The binder covers a surface of a Pseudomonadota glutaredoxin where helices meet short strands and their connecting loops. This part of the target mixes acidic, basic and hydrophobic side chains, and the binder is a nanobody of 125 residues.

Target sequence: MAKVEIYTRQTCGFCVRAKMLLQQKQVEFSEISIDEFPEKRAEMIERSQGRMTVPQIFINDKPIGGCDDLFDLHYDGSLDALLNK

Starting binder sequence: DVQLVESGGGLVQPGGSLRLSCAASGFTFSKYTMGWFRQAPGKEREFIGAIRRSGRVYYYAVSEKGRFTISRDNSKNTLYLQMNSLRPEDTAVYYCAAEELAYGYLTDEDDYDYWGQGTLVTVSS

This is the structural model for those sequences.
Amino acid sequence: MAKVEIYTRQTCGFCVRAKMLLQQKQVEFSEISIDEFPEKRAEMIERSQGRMTVPQIFINDKPIGGCDDLFDLHYDGSLDALLNK
Amino acid sequence: DVQLVESGGGLVQPGGSLRLSCAASGFTFSKYTMGWFRQAPGKEREFIGAIRRSGRVYYYAVSEKGRFTISRDNSKNTLYLQMNSLRPEDTAVYYCAAEELAYGYLTDEDDYDYWGQGTLVTVSS
Repeated sequence: MAKVEIYTRQTCGFCVRAKMLLQQKQVEFSEISIDEFPEKRAEMIERSQGRMTVPQIFINDKPIGGCDDLFDLHYDGSLDALLNK
Repeated sequence: DVQLVESGGGLVQPGGSLRLSCAASGFTFSKYTMGWFRQAPGKEREFIGAIRRSGRVYYYAVSEKGRFTISRDNSKNTLYLQMNSLRPEDTAVYYCAAEELAYGYLTDEDDYDYWGQGTLVTVSS
């Protein structure tokens, strides 16, 4: 099973949408709130090569991107394969 | 049968622009994720960005997104890299690559099945 991490903020519609897709896939994921843990914002930026927006999603430590990127993988059928790596 | 051929490299002054092309043959181009990589002398090959079958582009670093533009023309089986505001640090051999199945990680060169031979870009005054 893949290791899944998602960086989020409170009041973030794209974060909610991304989490709903992951929940629909019945994937356990770690949610990292950059509002609750401000030091994690710097971690997110470093891991995503300068991206400052949420969500930022990582599967098996690889950057996936944000909500739109996650849904692209879902619609072209790739997301299930990545989640089962 | 599969061939990727990069072109458009050469010598350019700092601040200049180049457009690289990658002509593809031997596979159904529109069904592949295409990526650009580069390797500077003495350095490891690094990911620049990739363009999915949908046309959505993922750039490795946000700063390079501002200078580089990846596009594809499925009717011509060609991948493009437009490079602007070139710097000496951009000097490298530039490679295009193709991923047959869209379930690999975009940033991981080991997930790309086919590679071009590269085209040299030299940025020097």

All structures and binding outcomes here are computed, and none is measured in a laboratory. Residues are numbered sequentially along each chain, not by an antibody scheme. Each step makes one edit to the baseline, the best binder so far.

## Step 1: Tyrosine 105 to arginine

Q: True or false: changing tyrosine 105 to arginine has little effect on binding.

A: False; predicted binding deteriorates, and the edit is dropped. In the binder's CDR3 loop, Tyr105 rests against target Ile59, Lys62, Ile64, Leu82 and Lys85 and hydrogen bonds to Asn60. The variant has no reliable placement on the target. A positive charge probably suits this hydrophobic, lysine-flanked patch poorly.

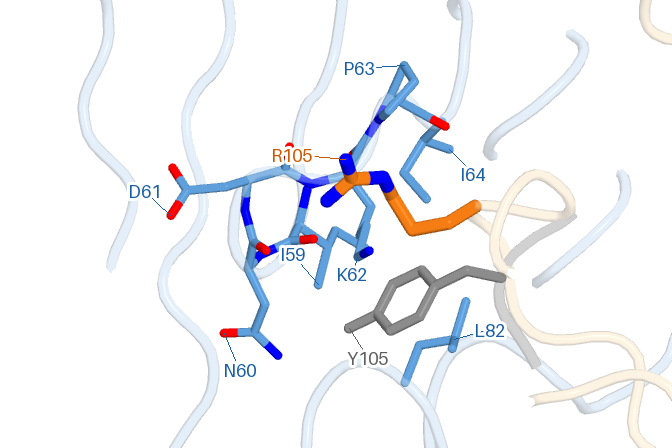
Tyrosine 105 to arginine, overlaid on the baseline pose near target Ile59, Lys62, Ile64 and Leu82, with the old side chain gray, the new one orange and target residues blue. In every panel, a dashed line is a polar contact in that particular model; the text follows the consensus of the predictions, so the two can differ.

## Step 2: Arginine 52 to alanine

Q: At best estimate, does arginine 52 to alanine strengthen, weaken or preserve binding?

A: It weakens it greatly, by this prediction, so the baseline stands. Arg52, in the binder's CDR2 loop, lies against target Asp72 and Leu73. Alanine has neither its reach nor its charge, which may be why no dependable bound structure emerges.

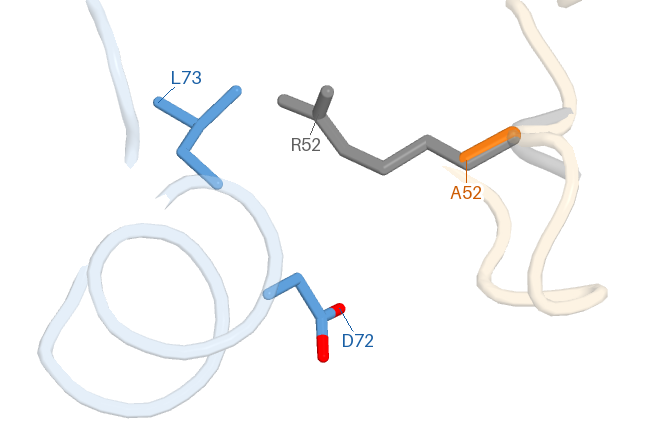
Arginine 52 to alanine, overlaid on the baseline pose beside target Asp72 and Leu73.

## Step 3: Tyrosine 105 to tryptophan

Q: Would tyrosine 105 to tryptophan compromise the binder's hold?

A: Yes, the hold is predicted to loosen, and tyrosine stays. How this variant sits is uncertain. Tryptophan remains aromatic but is bulkier and lacks tyrosine's hydroxyl, so aromatic character alone seems insufficient for the patch around target Asn60 and Ile64.

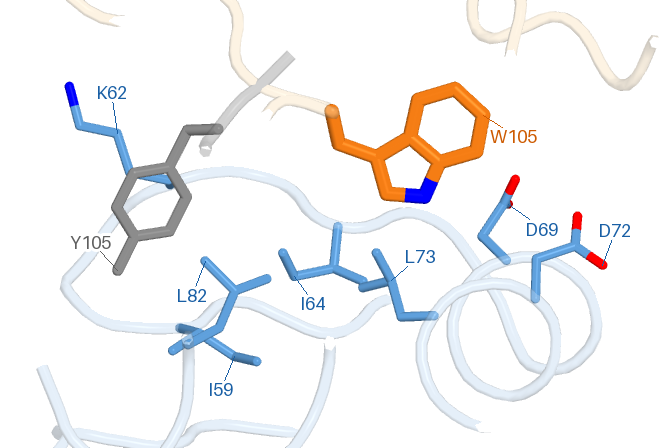
Tyrosine 105 to tryptophan, overlaid on the baseline pose near target Ile59, Ile64, Leu73 and Leu82.

## Step 4: Tyrosine 58 to threonine

Q: Is the tyrosine 58 to threonine variant worse at binding than the baseline?

A: Yes, it is computed to be worse and is set aside. The binder's Tyr58, in CDR2, leans on target Arg51. A short threonine probably cannot replace the broad face that a ring offers arginine, although the variant's own contacts are unresolved.

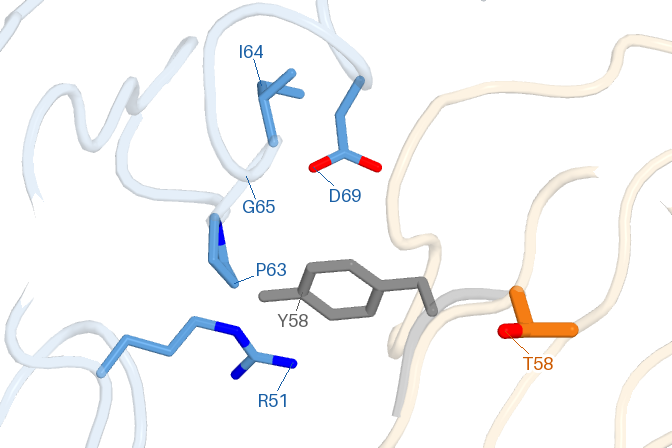
Tyrosine 58 to threonine, overlaid on the baseline pose near target Arg51, Pro63 and Asp69.

## Step 5: Arginine 52 to tryptophan

Q: Does arginine 52 to tryptophan strengthen binding?

A: No, predicted binding gets far weaker, and arginine stays. No convincing arrangement replaces its contacts with target Asp72 and Leu73. Since both a small and a large neutral residue fare badly, the position likely needs arginine's charge or flexible reach.

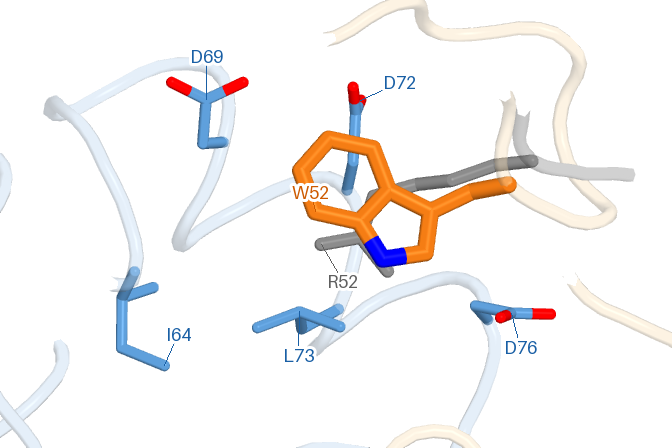
Arginine 52 to tryptophan, with target Asp69, Asp72, Leu73 and Asp76.

## Step 6: Threonine 107 to proline

Q: Is the threonine 107 to proline variant expected to keep, gain or lose binding?

A: It is expected to gain binding and becomes the baseline. In CDR3, Thr107 only grazes target Lys62 and Pro63, whereas Pro107 meets target Gln49, and the binder shifts its seat. Binder Arg52 gains a salt bridge to target Asp72, binder Arg53 settles against target Asp76, and binder Tyr58 leaves target Arg51 to hydrogen bond with Asp69.

The shift costs the salt bridge from binder Arg56 to target Asp72 and the backbone hydrogen bond from binder Tyr59 to target Arg51. Proline restricts the backbone, so it may shape CDR3 in a way that favors the new orientation.

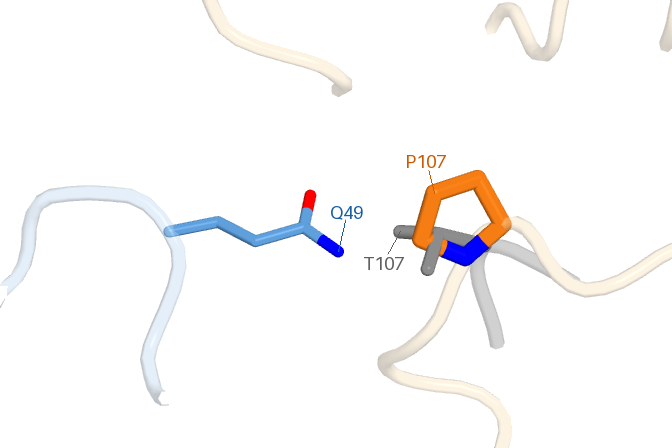
Threonine 107 to proline beside target Gln49, with the old binder overlaid on the new pose.

## Step 7: Leucine 101 to glutamate

Q: True or false: leucine 101 to glutamate changes binding very little.

A: True, as modelled, and the edit is not kept. In CDR3, glutamate preserves leucine's contact with target Lys85 and adds a salt bridge to it, while binder Arg52 gains a hydrogen bond to target Ser78. The cost of drawing charged groups away from water may cancel these gains.

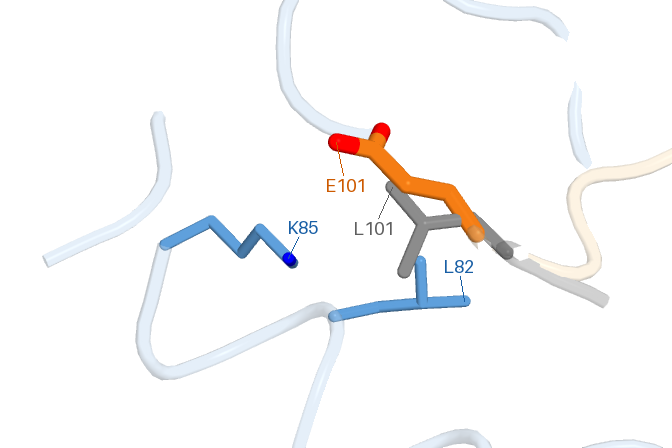
Leucine 101 to glutamate, with target Leu82 and Lys85.

## Step 8: Alanine 102 to serine

Q: What is the best estimate for alanine 102 to serine: stronger, weaker or preserved binding?

A: Preserved, by this prediction, and the baseline is unchanged. This CDR3 residue skims target Leu73 and Ser78 as alanine, and Leu73 and Leu82 as serine. Its binder neighbors Leu101 and Tyr103 gain hydrophobic contacts without evident benefit. Either small side chain seems acceptable at so marginal a contact.

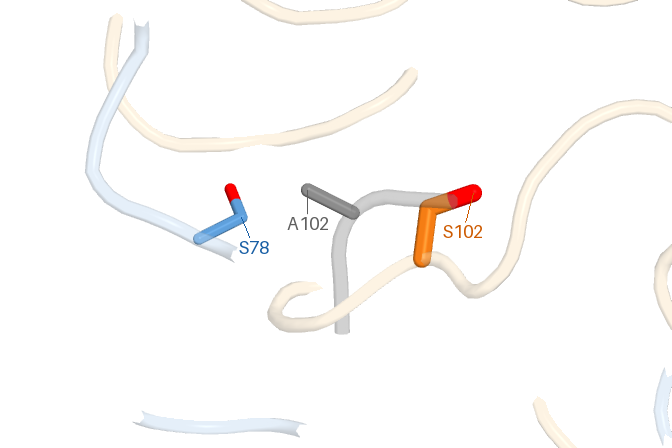
Alanine 102 to serine, with target Ser78.

## Step 9: Arginine 56 to tyrosine

Q: Would arginine 56 to tyrosine likely compromise the hold on the target?

A: Yes, a weaker hold is predicted, so arginine remains. In CDR2, Arg56 lies among target Asp68, Asp69 and Asp72, forming a salt bridge with Asp69. Tyrosine hydrogen bonds to that same aspartate and touches Asp72, but a neutral ring probably complements this acidic cluster less well.

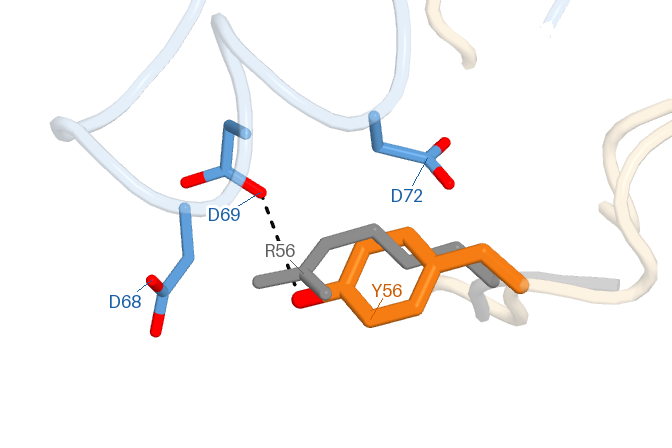
Arginine 56 to tyrosine, with target Asp68, Asp69 and Asp72.

## Step 10: Tyrosine 103 to asparagine

Q: Does the tyrosine 103 to asparagine variant bind worse than the baseline?

A: No, it is predicted to bind better and is carried forward. In CDR3, Tyr103 contacts target Lys62, Ile64 and Leu82, of which asparagine keeps only Ile64. Binder Tyr105 trades target Arg51 for Asp69, and binder Leu106 gains target Ser48. Removing the bulky ring may let the loop settle more comfortably.

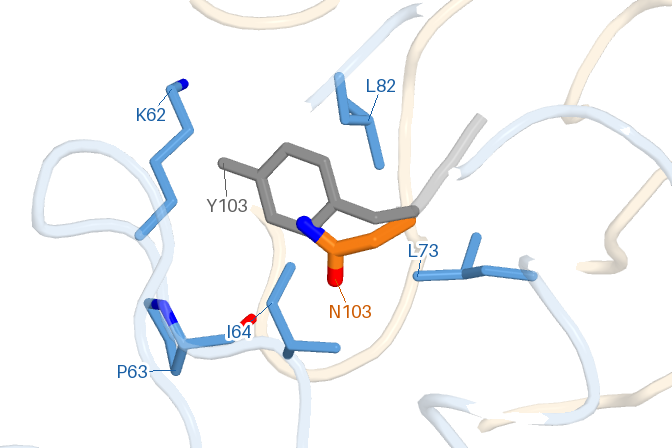
Tyrosine 103 to asparagine, with target Lys62, Ile64 and Leu82.

## Step 11: Serine 54 to arginine

Q: Does serine 54 to arginine strengthen binding to the target?

A: No, computed binding weakens, and the edit is discarded. In CDR2, Ser54 hydrogen bonds to target Asp72 and touches Asp76. Arginine keeps the touch but loses the bond, and binder Arg53 loses its salt bridge to target Asp76. Even beside acidic residues, another long cation may crowd out existing pairings.

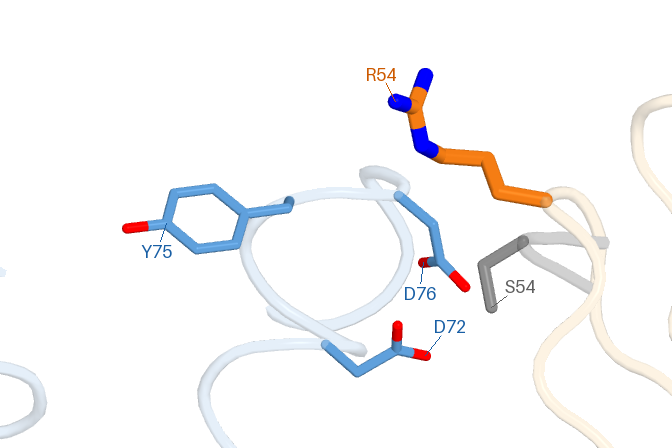
Serine 54 to arginine, with target Asp72, Tyr75 and Asp76.

## Step 12: Leucine 106 to isoleucine

Q: Should the leucine 106 to isoleucine variant keep, gain or lose binding?

A: It is expected to lose some binding, so leucine stays. Both side chains contact target Ser48, Gln49 and Pro63 from CDR3, so local contacts do not explain the result. Among several changes elsewhere, binder Arg53 loses its salt bridge to target Asp76 while binder Arg52 gains one. Branching nearer the backbone may nudge the loop.

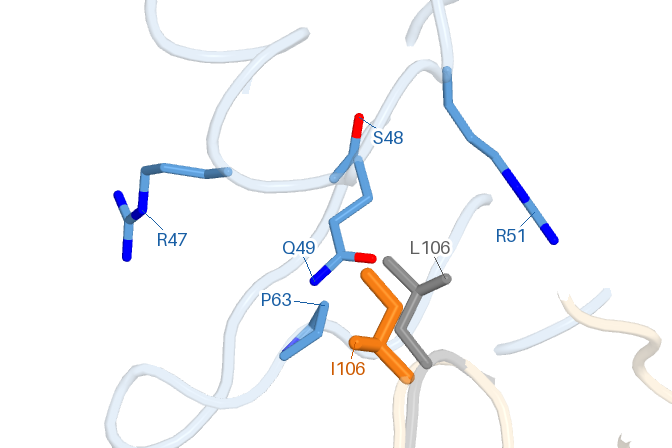
Leucine 106 to isoleucine, with target Ser48, Gln49, Arg51 and Pro63.

## Step 13: Aspartate 108 to serine

Q: True or false: aspartate 108 to serine leaves binding nearly unchanged.

A: False; modelled binding deteriorates, and the baseline stands. In the current pose, Asp108 of CDR3 has no lasting target contact, and serine merely brushes target Lys62. The contacts offer no clear explanation, though the negative charge might help at a distance.

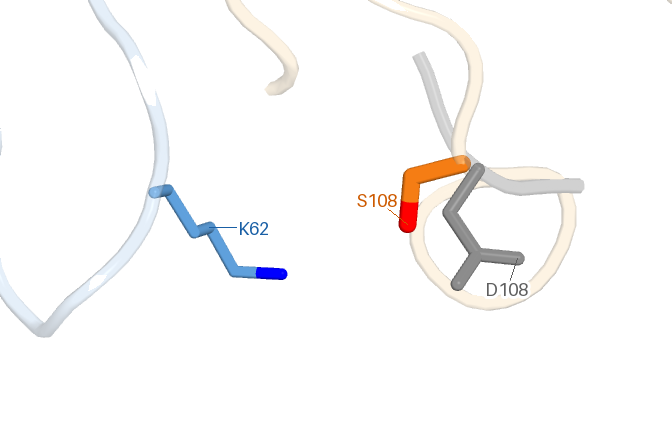
Aspartate 108 to serine, with target Lys62.

## Step 14: Glutamate 99 to leucine

Q: Is glutamate 99 to leucine estimated to strengthen, weaken or preserve binding?

A: It weakens binding sharply, by this prediction, and is dropped. Binder Glu99 makes no consistent contact with the target, yet the variant cannot be placed with confidence. The effect is presumably indirect, perhaps through support for CDR3 at its base.

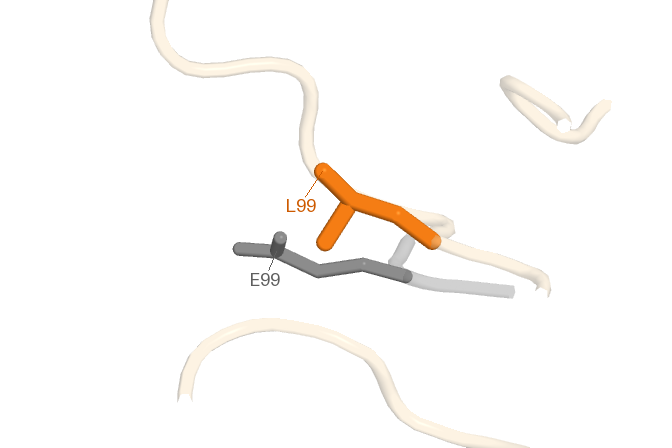
Glutamate 99 to leucine, with no target residue near enough to draw.

## Step 15: Asparagine 103 to isoleucine

Q: Would asparagine 103 to isoleucine compromise the binder's grip?

A: Unlikely; the grip is predicted to tighten, and this variant becomes the baseline. Isoleucine keeps the contact with target Ile64 and also reaches Leu82. Binder Tyr105 and Leu106 both gain target Arg51, while binder Arg52 exchanges a hydrogen bond to the backbone of target Asp69 for a salt bridge with Asp76. Isoleucine plausibly supplies the hydrophobic surface that asparagine lacks without tyrosine's bulk.

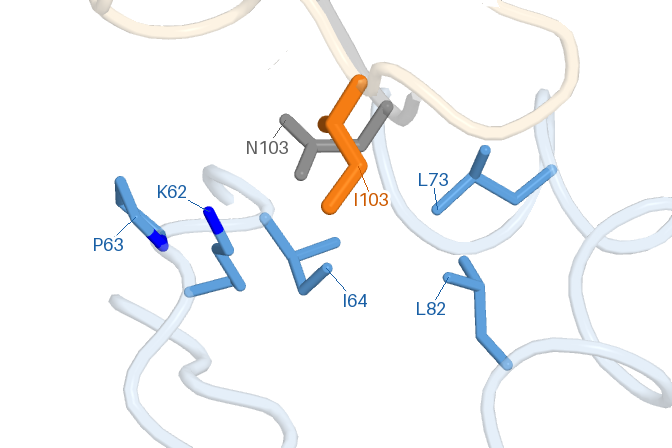
Asparagine 103 to isoleucine, with target Ile64, Leu73 and Leu82.

## Step 16: Proline 107 to threonine

Q: Is the proline 107 to threonine variant worse at binding than the baseline?

A: Yes, it is predicted to be far worse, so proline stays. Proline now only brushes target Gln49, and threonine scarcely reaches target Lys62 and Pro63, but the binder shifts again. Its Tyr58 returns from target Asp69 to Arg51, and its Arg52 and Ser54 lose their respective salt bridge and packing with target Asp76. This partial reversal of step 6 suggests that proline acts through loop shape.

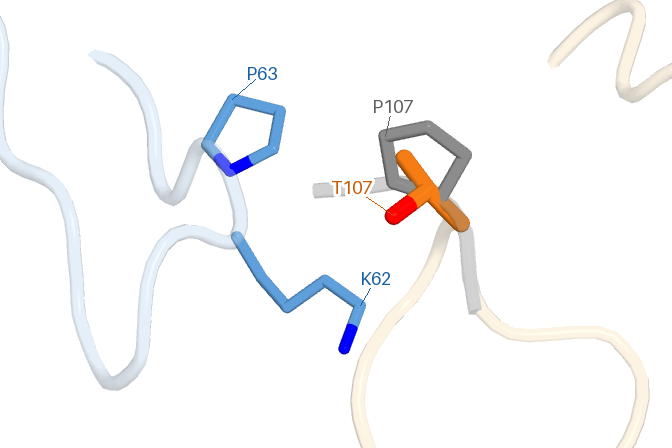
Proline 107 to threonine near target Lys62 and Pro63, with the old binder overlaid on the new pose.

## Step 17: Tyrosine 58 to threonine

Q: On the present baseline, does tyrosine 58 to threonine strengthen binding?

A: No, predicted binding becomes far weaker, and tyrosine is retained. Binder Tyr58 now lies against target Asp69 and hydrogen bonds to it, while the variant has no trustworthy bound position. The partner differs from that in step 4, but threonine is probably too short in either setting.

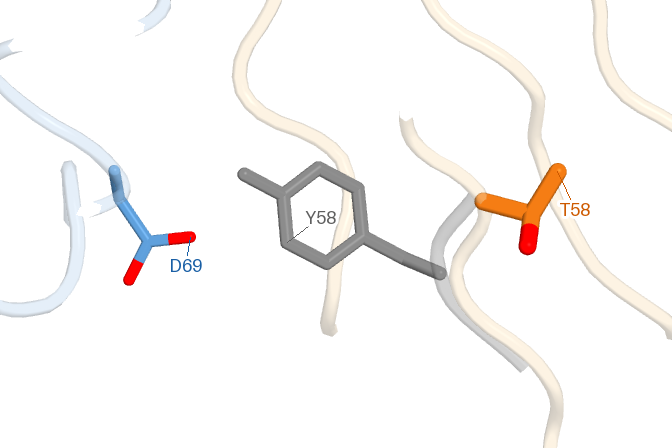
Tyrosine 58 to threonine, overlaid on the baseline pose beside target Asp69.

## What the predictions favor

The best design comes from step 15 and differs from the start by threonine 107 to proline and tyrosine 103 to isoleucine. It is predicted to bind far better than the start, with moderate confidence in the modelled interface.

Final binder sequence: DVQLVESGGGLVQPGGSLRLSCAASGFTFSKYTMGWFRQAPGKEREFIGAIRRSGRVYYYAVSEKGRFTISRDNSKNTLYLQMNSLRPEDTAVYYCAAEELAIGYLPDEDDYDYWGQGTLVTVSS

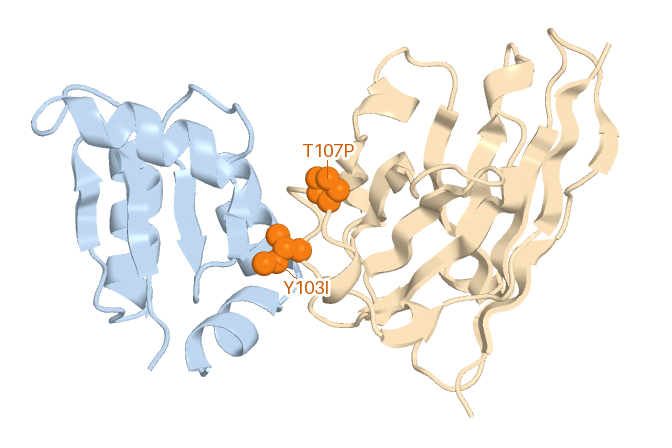
The final complex, with the target pale blue, the binder pale orange and its changed side chains, Ile103 and Pro107, as orange spheres.

Against the target's acidic Asp68, Asp69, Asp72 and Asp76, the predictions favor a CDR2 with arginines at 52, 53 and 56 for salt bridges, a small hydrogen-bonding serine at 54 and a far-reaching tyrosine at 58.

In CDR3, they favor a compact hydrophobic residue at 103 against target Ile64 and Leu82. Binder Tyr105 lies across target Pro63, Ile64 and Gly65 and hydrogen bonds to Gln56, although its alternatives are tested only in the starting pose. Binder Leu106 covers target Ser48, Gln49, Arg51 and Pro63, and binder Asp111 pairs with target Lys62. The binder's Pro107, Glu99 and Asp108 are preferred despite little direct contact.

The predictions argue against removing the binder's positive charge at 52 or 56, shortening 58, putting arginine at 54, swapping Leu106 for isoleucine, or treating a loop residue as expendable because it hardly meets the target.